# Mutating a nanobody against an ABM domain-containing protein

The nanobody in this study covered a mostly helical patch of an ABM domain-containing protein, a surface that mixes small alanines and aromatic rings with polar and charged side chains. All complexes were modelled, and every binding outcome was predicted from those models rather than measured.

Target sequence: MGRTVICAYRPKRGHETELLGLVAEHLPLLQSRGLANGHAGCRMRAPDGTVVEVFQWRSAAAIEEAHGDPDVQALWARFARACDYVPLNTLPECSEMFAEFDPLP

Starting nanobody: EVKLVESGGGLVQPGGSLRLSCAASGFTFSTNLMGWYRQTPGKQRDLVADILSDGDTRYGDSVKGRFTISRDNTKNTVYLQMNSLKPEDTAVYYCAALDVRYMKFDYWGQGTQVTVSS

Folding the sequences together gives this model.
């Protein structure tokens, strides 16, 4: 049984392009390790540069397994230099009847 | 239990050098982002330097060119070599480790005092 997550990444000043590259690496790495399932994810960007990523973990247990994977941990450390994780409800777009974002590949 | 123990602080004259060390335990050191921060009374902790598991380093503007961060993954230790010290470098220096689950530096040492004066 998969587990869908919605993540919001607010780039630190000057790290906007770096964050885009990191997000592009994220789901493929998780899939290559059998931690995410084969469903395509969805990536989008708010006007303030915040990136939203929607994807499916293979299971809730896979989330815990990811914390033990050295390459996943290394990628997440690069995220920590480039952005802050923020609660989804802090995005102004999420206060609208229909939240709109720019699509990302 | 995560434990970070700083050492190497002390009193030094302007222009002098010090080498700080931070011994780490209780987490997977070799894959983690490690850092040094400093704090003067009444102010927030400021980034001095951090270092990724692959050796990629980042420095605060005021210390770039004078300070060097390094790590030894076999000893679970991070170092800060401080050269050309100035009075404005006077602060408590803290070793820090990232908690990747929350994407913030959540693990801190007790700090070691560095004082630069005549």
């Amino acid at each position: 049984m998969g587990r869908t997550v919605i993540c919001a990444y607010r780039p630190k000043r000057g790290h906007e392009t770096e964050l885009l590259g990191l997000v592009a690496e994220h789901l493929p790495l998780l899939q290559s390790r059998g931690l995410a399932n084969g469903h395509a994810g969805c990536r989008m960007r708010a006007p303030d540069g915040t990136v939203v990523e929607v994807f499916q973990w293979r299971s809730a247990a896979a989330i815990e397994e990811a914390h033990g994977d050295p390459d996943v941990q290394a990628l997440w450390a690069r995220f920590a230099r480039a952005c802050d994780y923020v609660p989804l409800n802090t995005l102004p777009e999420c206060s609208e009847m229909f939240a709109e974002f720019d699509p990302l590949p | 239990e995560v434990k970070l123990v700083e050492s190497g602080g002390g009193l030094v004259q302007p222009g002098g050098s010090l080498r700080l060390s931070c011994a780490a335990s209780g987490f997977t050191f070799s894959t983690n982002l490690m850092g040094w921060y400093r704090q003067t009374p009444g102010k927030q902790r400021d980034l001095v330097a951090d270092i990724l598991s692959d050796g990629d380093t980042r420095y605060g503007d005021s210390v770039k060119g004078r300070f060097t961060i390094s790590r030894d993954n076999t000893k679970n230790t991070v170092y800060l070599q401080m050269n050309s010290l100035k009075p404005e470098d006077t602060a408590v220096y803290y070793c820090a480790a990232l908690d990747v689950r929350y994407m913030k530096f959540d693990y801190w040492g007790q700090g070691t005092q560095v004082t630069v004066s005549s």

Residues are numbered sequentially along each chain, not by an antibody scheme. At the start, the binder's CDR1 loop touched target P70, Q73 and R81, CDR2 lay against target A77 and R81, and CDR3 reached target H67, W76, A77, F79, A80 and Y85. Each mutant was built from and compared with the reference, meaning the best design so far.

## CDR2 against target A77 and R81

The first mutant, L52W, put a large indole in place of a binder leucine that rested on target A77 and R81. The prediction suggested that it left affinity lower, so the starting design remained the reference. The mutant could not be placed reliably on the target, leaving no new contacts to interpret. Possibly the space beside the helix suited the size and shape of leucine.

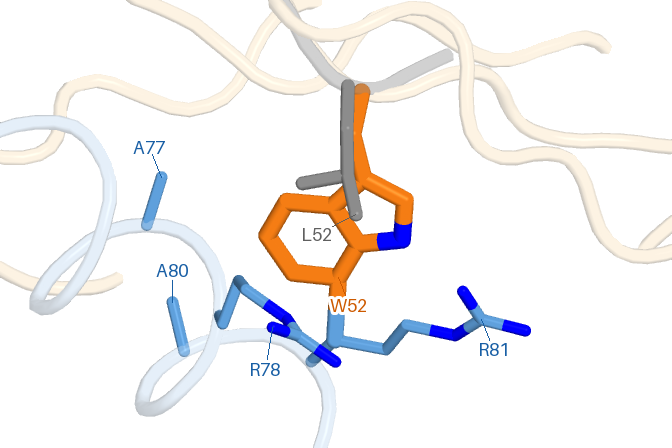
Binder mutation L52W beside target A77, R78, A80 and R81, with the old side chain gray, the new one orange and target residues blue. These views use one predicted model apiece and draw its polar contacts as dashes; the text goes by what most predictions agree on, which may be fewer bonds.

D56W replaced the binder aspartate that formed a salt bridge with target R81. The predicted change in binding was a decrease, and D56 stayed. No dependable complex emerged, but tryptophan cannot balance an arginine's positive charge, so losing the ion pair was a likely cost.

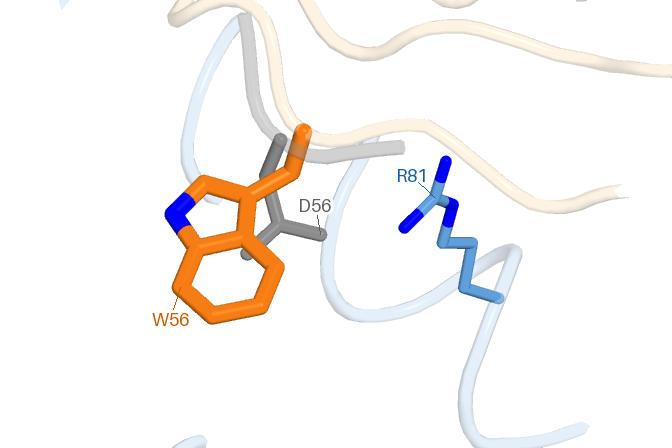
Binder mutation D56W beside target R81.

## CDR2 and CDR3 along the target helix

T57A+V100Y altered two binder loops. T57 had made a backbone hydrogen bond to target R81, while V100 had leaned on target W76. The computed binding call was a gain, and the double mutant became the reference.

Y100 lay against target Q73 and W76 and hydrogen-bonded to the Q73 backbone. A57 only grazed target R81, but binder D56 and R58 picked up hydrogen bonds to that residue involving backbone atoms. Broader coverage of the helix or a resettled CDR2 could have helped, and the two mutations' effects could not be separated.

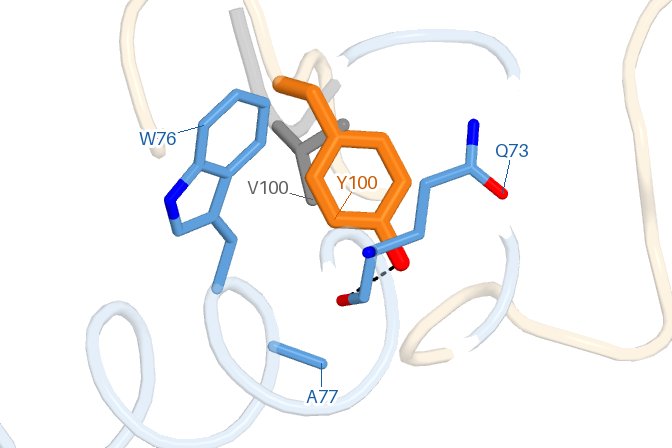
Binder mutation V100Y with target Q73, W76 and A77.

K104R exchanged one positive side chain for another at a CDR3 position with no lasting target contact. Predicted affinity seemed to stay about where it was, and the mutation was not kept. Arginine did not engage the target either, which probably explains the result. Binder R58 lost its hydrogen bond to the target R81 backbone without evident cost.

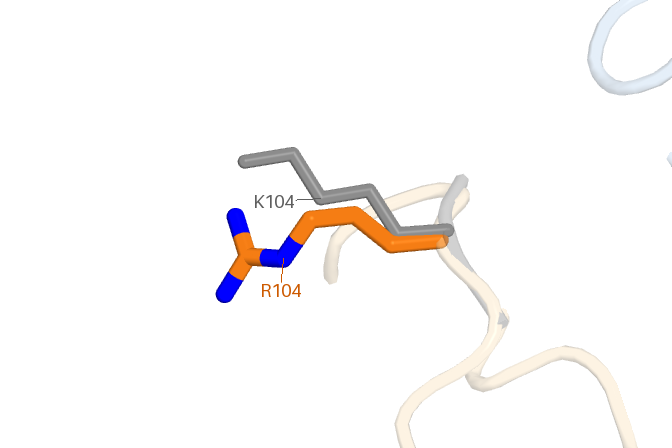
Binder mutation K104R, with no target residue near enough to draw.

L52E+R58W changed two CDR2 residues. In the reference, L52 touched target A77, R78 and R81. R58 lay against target R81 and bonded to its backbone, while holding a positive charge near both that arginine and target K12. The modelled change in binding was a large decrease, and the pair was dropped.

The model gave no trustworthy arrangement of the two proteins. Burying a carboxylate where leucine had packed may have been costly, even near arginines, but the tryptophan could also have been responsible.

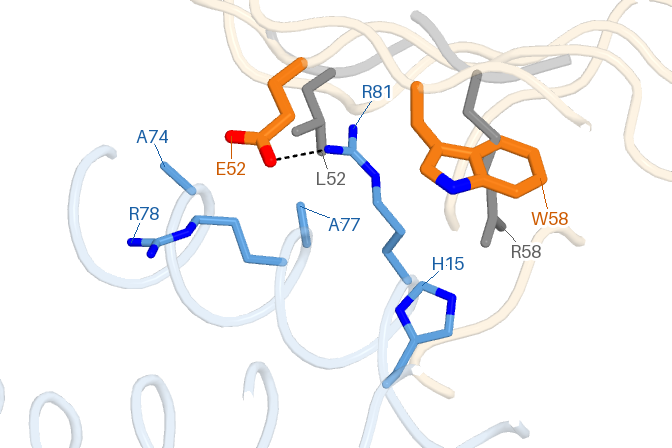
Binder mutations L52E+R58W with target H15, A74, A77, R78 and R81.

S53G removed a CDR2 side chain that only brushed target A74. The predicted call was a gain in binding, and G53 joined the reference. Glycine made no steady contact itself, but binder D50 gained a backbone hydrogen bond to target R81. Because glycine permits backbone angles that other residues disfavor, it may have let the loop settle better around that arginine.

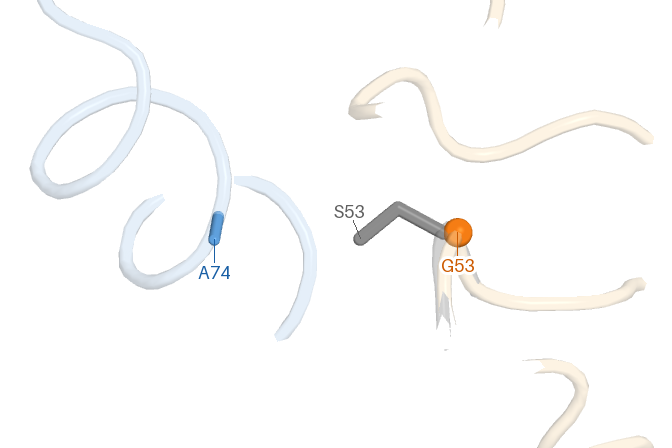
Binder mutation S53G near target A74.

Y100I replaced the binder tyrosine that now covered target Q73, W76 and A77 and bonded to the Q73 backbone. It appeared to leave computed affinity about the same, so the reference kept Y100.

I100 touched only target W76. Elsewhere, binder M103 reached target F79, and binder R58 traded its hydrogen bond to the target R81 backbone for a salt bridge with target E18. These shifts may have compensated, but the result suggested that neither the ring nor its hydrogen bond was essential.

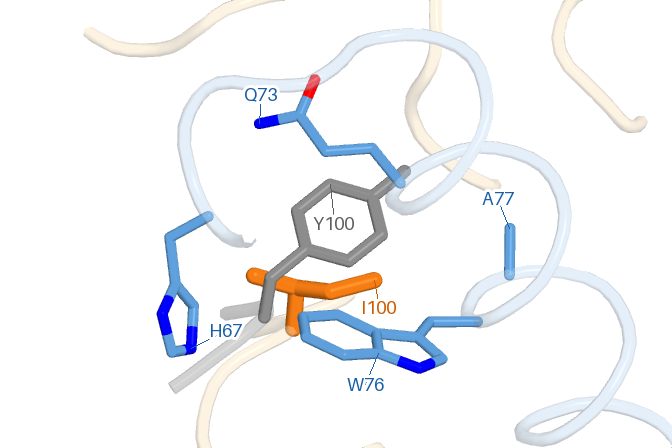
Binder mutation Y100I with target H67, Q73, W76 and A77.

## CDR1 and CDR2 around target R81

L52F put a phenyl ring where the binder leucine met target A77, R78 and R81. Predicted binding fell sharply, and leucine was retained. No reliable bound position was found. A rigid, flat ring may fit this site poorly, and since phenylalanine and tryptophan both fared badly, hydrophobicity alone was apparently not enough.

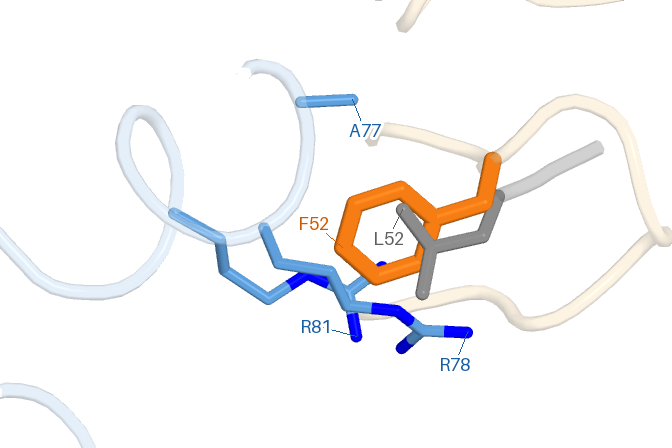
Binder mutation L52F with target A77, R78 and R81.

L33R introduced a positive charge at the CDR1 leucine that lay against target R81. The computed call was a large loss of binding, and the reference stood. The mutant had no convincing placement on the target. A plausible reason is that it replaced nonpolar packing with repulsion between arginines.

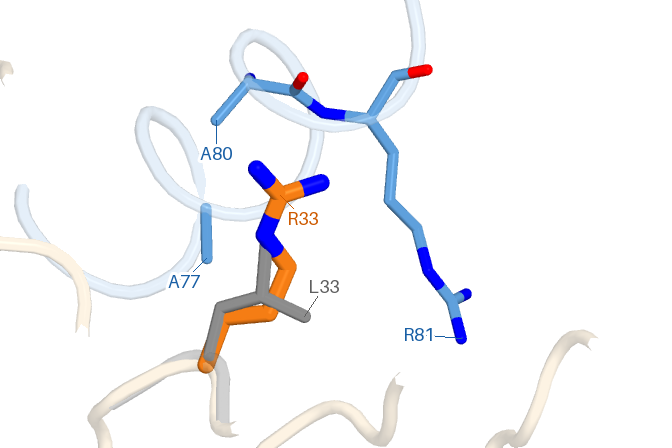
Binder mutation L33R laid onto the earlier design's pose, with target A77, A80 and R81.

R58E reversed the charge of the binder arginine that sat near target K12 and R81, touching the latter and bonding to its backbone. The model indicated higher affinity, and E58 was carried forward.

The glutamate still packed against target R81, now with a salt bridge, and hydrogen-bonded to target H15. Binder L33 also reached target A80, while binder D50 lost its backbone bond to R81 and Y100 lost touch with target A77. Turning repulsion into attraction probably outweighed those losses and the new proximity to negatively charged target E18.

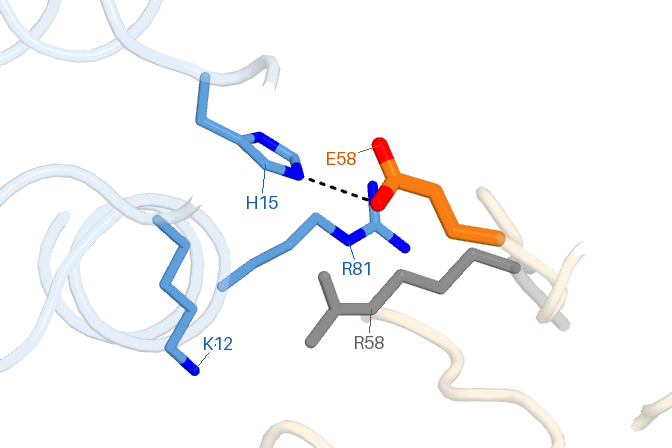
Binder mutation R58E with target K12, H15 and R81.

I51W enlarged a CDR2 residue that had only marginal contact with target R81. The predicted effect on binding was a large decrease, so it was discarded. The complex could not be modelled with confidence. This position commonly points into a nanobody's own core, where tryptophan might have distorted the support for neighboring D50 and L52.

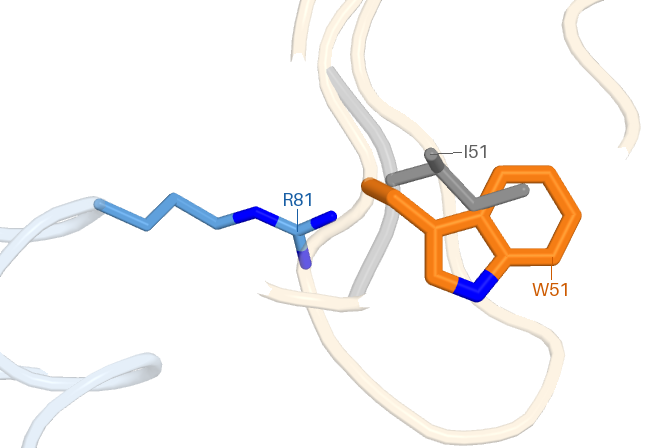
Binder mutation I51W laid onto the earlier design's pose, with target R81.

I51L swapped the same binder isoleucine, at the fringe of target R81, for its isomer. The modelled binding call was a loss, and I51 stayed. Leucine skimmed R81 just as lightly, so the contacts did not explain the result. Both substitutions were consistent with isoleucine's particular shape supporting the loop from within.

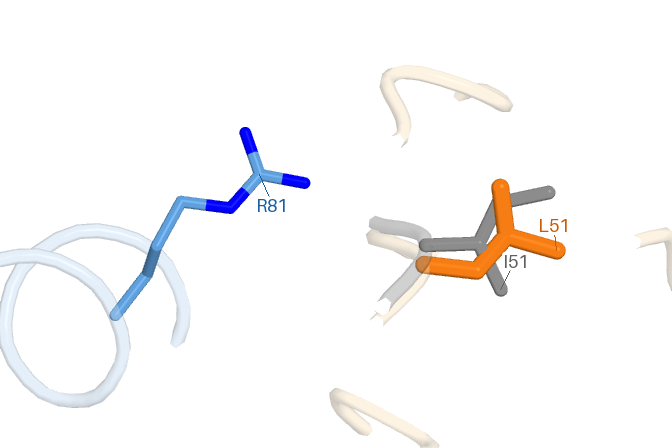
Binder mutation I51L near target R81.

## CDR3 and the surface around target W76

D99N neutralized a CDR3 aspartate that had no persistent contact with the target. Predicted affinity came out higher, and N99 entered the reference. The asparagine also stayed clear of the target, but binder R101 formed a salt bridge with target E64 and packed against target H67. Removing a nearby negative charge may have freed R101 or changed the loop's preferred shape.

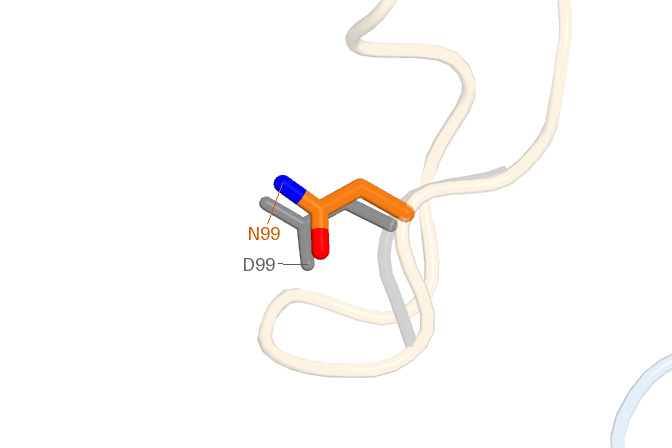
Binder mutation D99N, with no target residue near enough to draw.

L98V shortened the binder leucine lying over target A77 and A80. The computed change in binding was essentially none, and L98 remained. Valine kept only the A80 contact, and binder M103 slipped off that same alanine. A smaller hydrophobic residue was apparently adequate here despite the reduced packing.

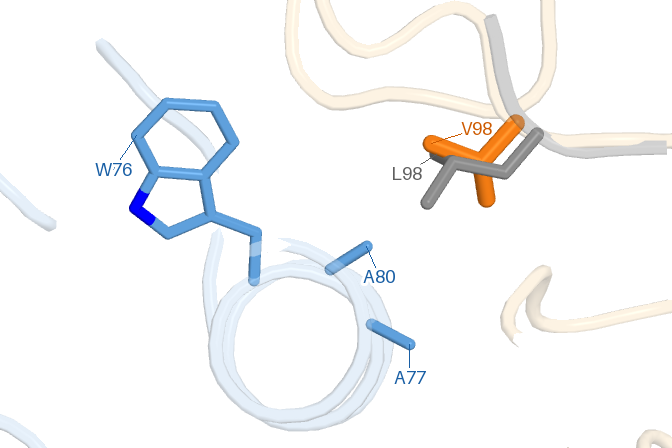
Binder mutation L98V with target W76, A77 and A80.

Y100F+D106G removed a hydroxyl and a negative charge from CDR3. Y100 had touched target Q73 and W76 and bonded to the Q73 backbone, whereas D106 had no stable target contact. The predicted binding call was a gain, and both mutations passed into the reference.

F100 covered target Q73, W76 and A77 without the hydrogen bond, and G106 made no lasting contact. Binder R101 lost its interactions with target E64 and H67, suggesting that these were dispensable. A less polar ring may have suited the patch, or glycine may have relaxed the loop's base, but neither mutation was tested alone.

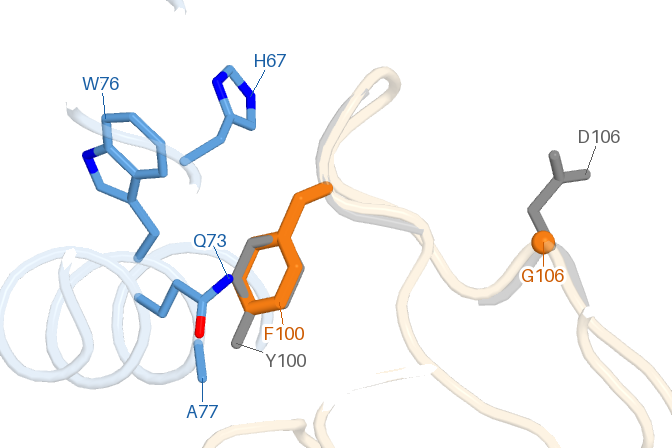
Binder mutations Y100F+D106G with target H67, Q73, W76 and A77.

M103F placed a ring where the binder methionine lay among target W76, A80 and Y85. It seemed to lower modelled affinity and was set aside. Phenylalanine kept the aromatic neighbors but lost A80, perhaps because it could not follow the surface as a flexible chain could.

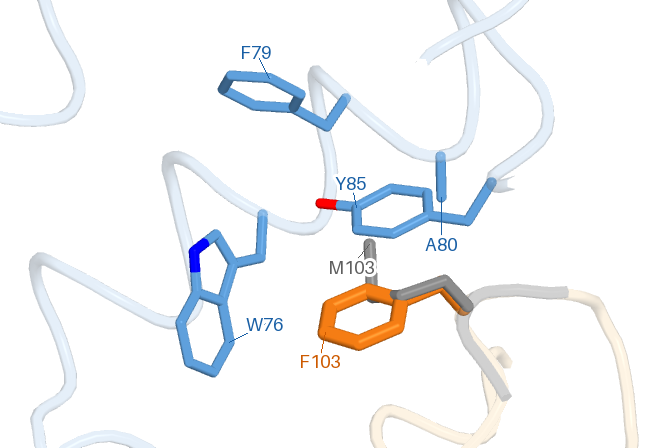
Binder mutation M103F with target W76, F79, A80 and Y85.

M103L substituted a branched aliphatic chain for that methionine against target W76, A80 and Y85. The predicted change was a decrease in binding, so M103 stayed.

Leucine kept those partners and added target F79. Binder R101 regained its salt bridge with target E64, while binder L33 lost contact with target R81. The contacts did not clearly explain the decline, though both variants at this position suggested that a slender, unbranched chain fitted best.

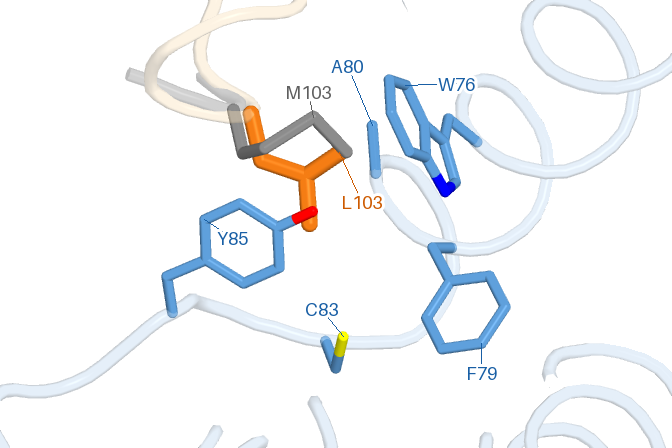
Binder mutation M103L with target W76, F79, A80, C83 and Y85.

## CDR1 and its neighboring loops

T28H+L98Q changed a CDR1 threonine that scarcely reached target Q73 and the CDR3 leucine covering target A77 and A80. The computed binding call was a heavy loss, and neither mutation was kept.

H28 remained at the edge of target Q73, Q98 touched only target A80, and binder M103 lost that alanine. L98V had shed the same contacts harmlessly, so their loss was an insufficient explanation. A polar amide on a nonpolar patch was a plausible cause, although histidine's contribution could not be excluded.

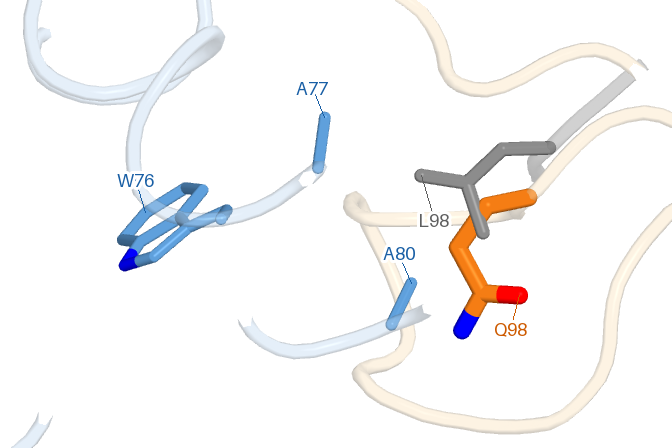
Binder mutation L98Q with target W76, A77 and A80.

L33F+D50I enlarged the binder leucine touching target A80 and R81 and replaced a binder aspartate salt-bridged to R81. Predicted affinity appeared far lower, and the reference was unchanged. No credible bound arrangement emerged. Crowding by the ring, loss of the charge pair, or both could have disrupted the site around the arginine.

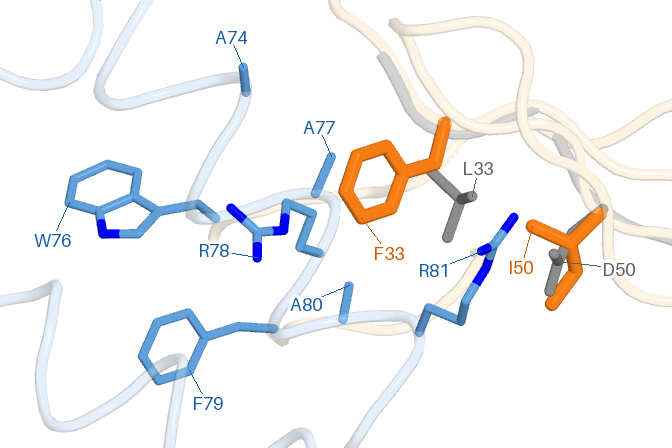
Binder mutations L33F+D50I laid onto the earlier design's pose, with target residues including A77, A80 and R81.

## The interface as a whole

The best design carried S53G+T57A+R58E+D99N+V100F+D106G. Its interface was modelled with confidence, and its predicted binding was far better than that of the starting nanobody.

Final nanobody: EVKLVESGGGLVQPGGSLRLSCAASGFTFSTNLMGWYRQTPGKQRDLVADILGDGDAEYGDSVKGRFTISRDNTKNTVYLQMNSLKPEDTAVYYCAALNFRYMKFGYWGQGTQVTVSS

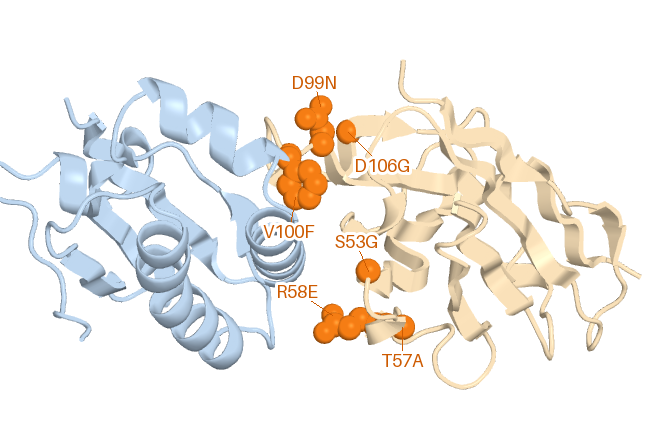
The whole final complex, with the target pale blue, the binder pale orange and side chains that differ from the start shown as orange spheres.

The predictions favored a binder that surrounded target R81 with acidic and aliphatic side chains. Binder D50, D56 and E58 supplied salt bridges, E58 also bonded to target H15, and leucines at binder positions 33 and 52 packed against the arginine and nearby alanines. Behind these contacts, CDR2 did best with isoleucine at 51 and glycine at 53.

Over target W76, A77, A80 and Y85, the models favored hydrophobic CDR3 residues: leucine or valine at 98, methionine at 103, and phenylalanine at 100 in combination with G106. Tyrosine and isoleucine were comparable to each other at 100, and neutral asparagine was preferred to aspartate at 99. Binder T31, which was never varied, held on to target P70 and Q73.

The predictions argued against aromatic replacements at binder positions 51, 52, 56 and 103, against even leucine at 51 or 103, and against positive charge beside target R81. With less certainty, because the evidence came from paired mutations, they also disfavored polar residues at 52 or 98, a ring at 33 and removal of the acid at 50.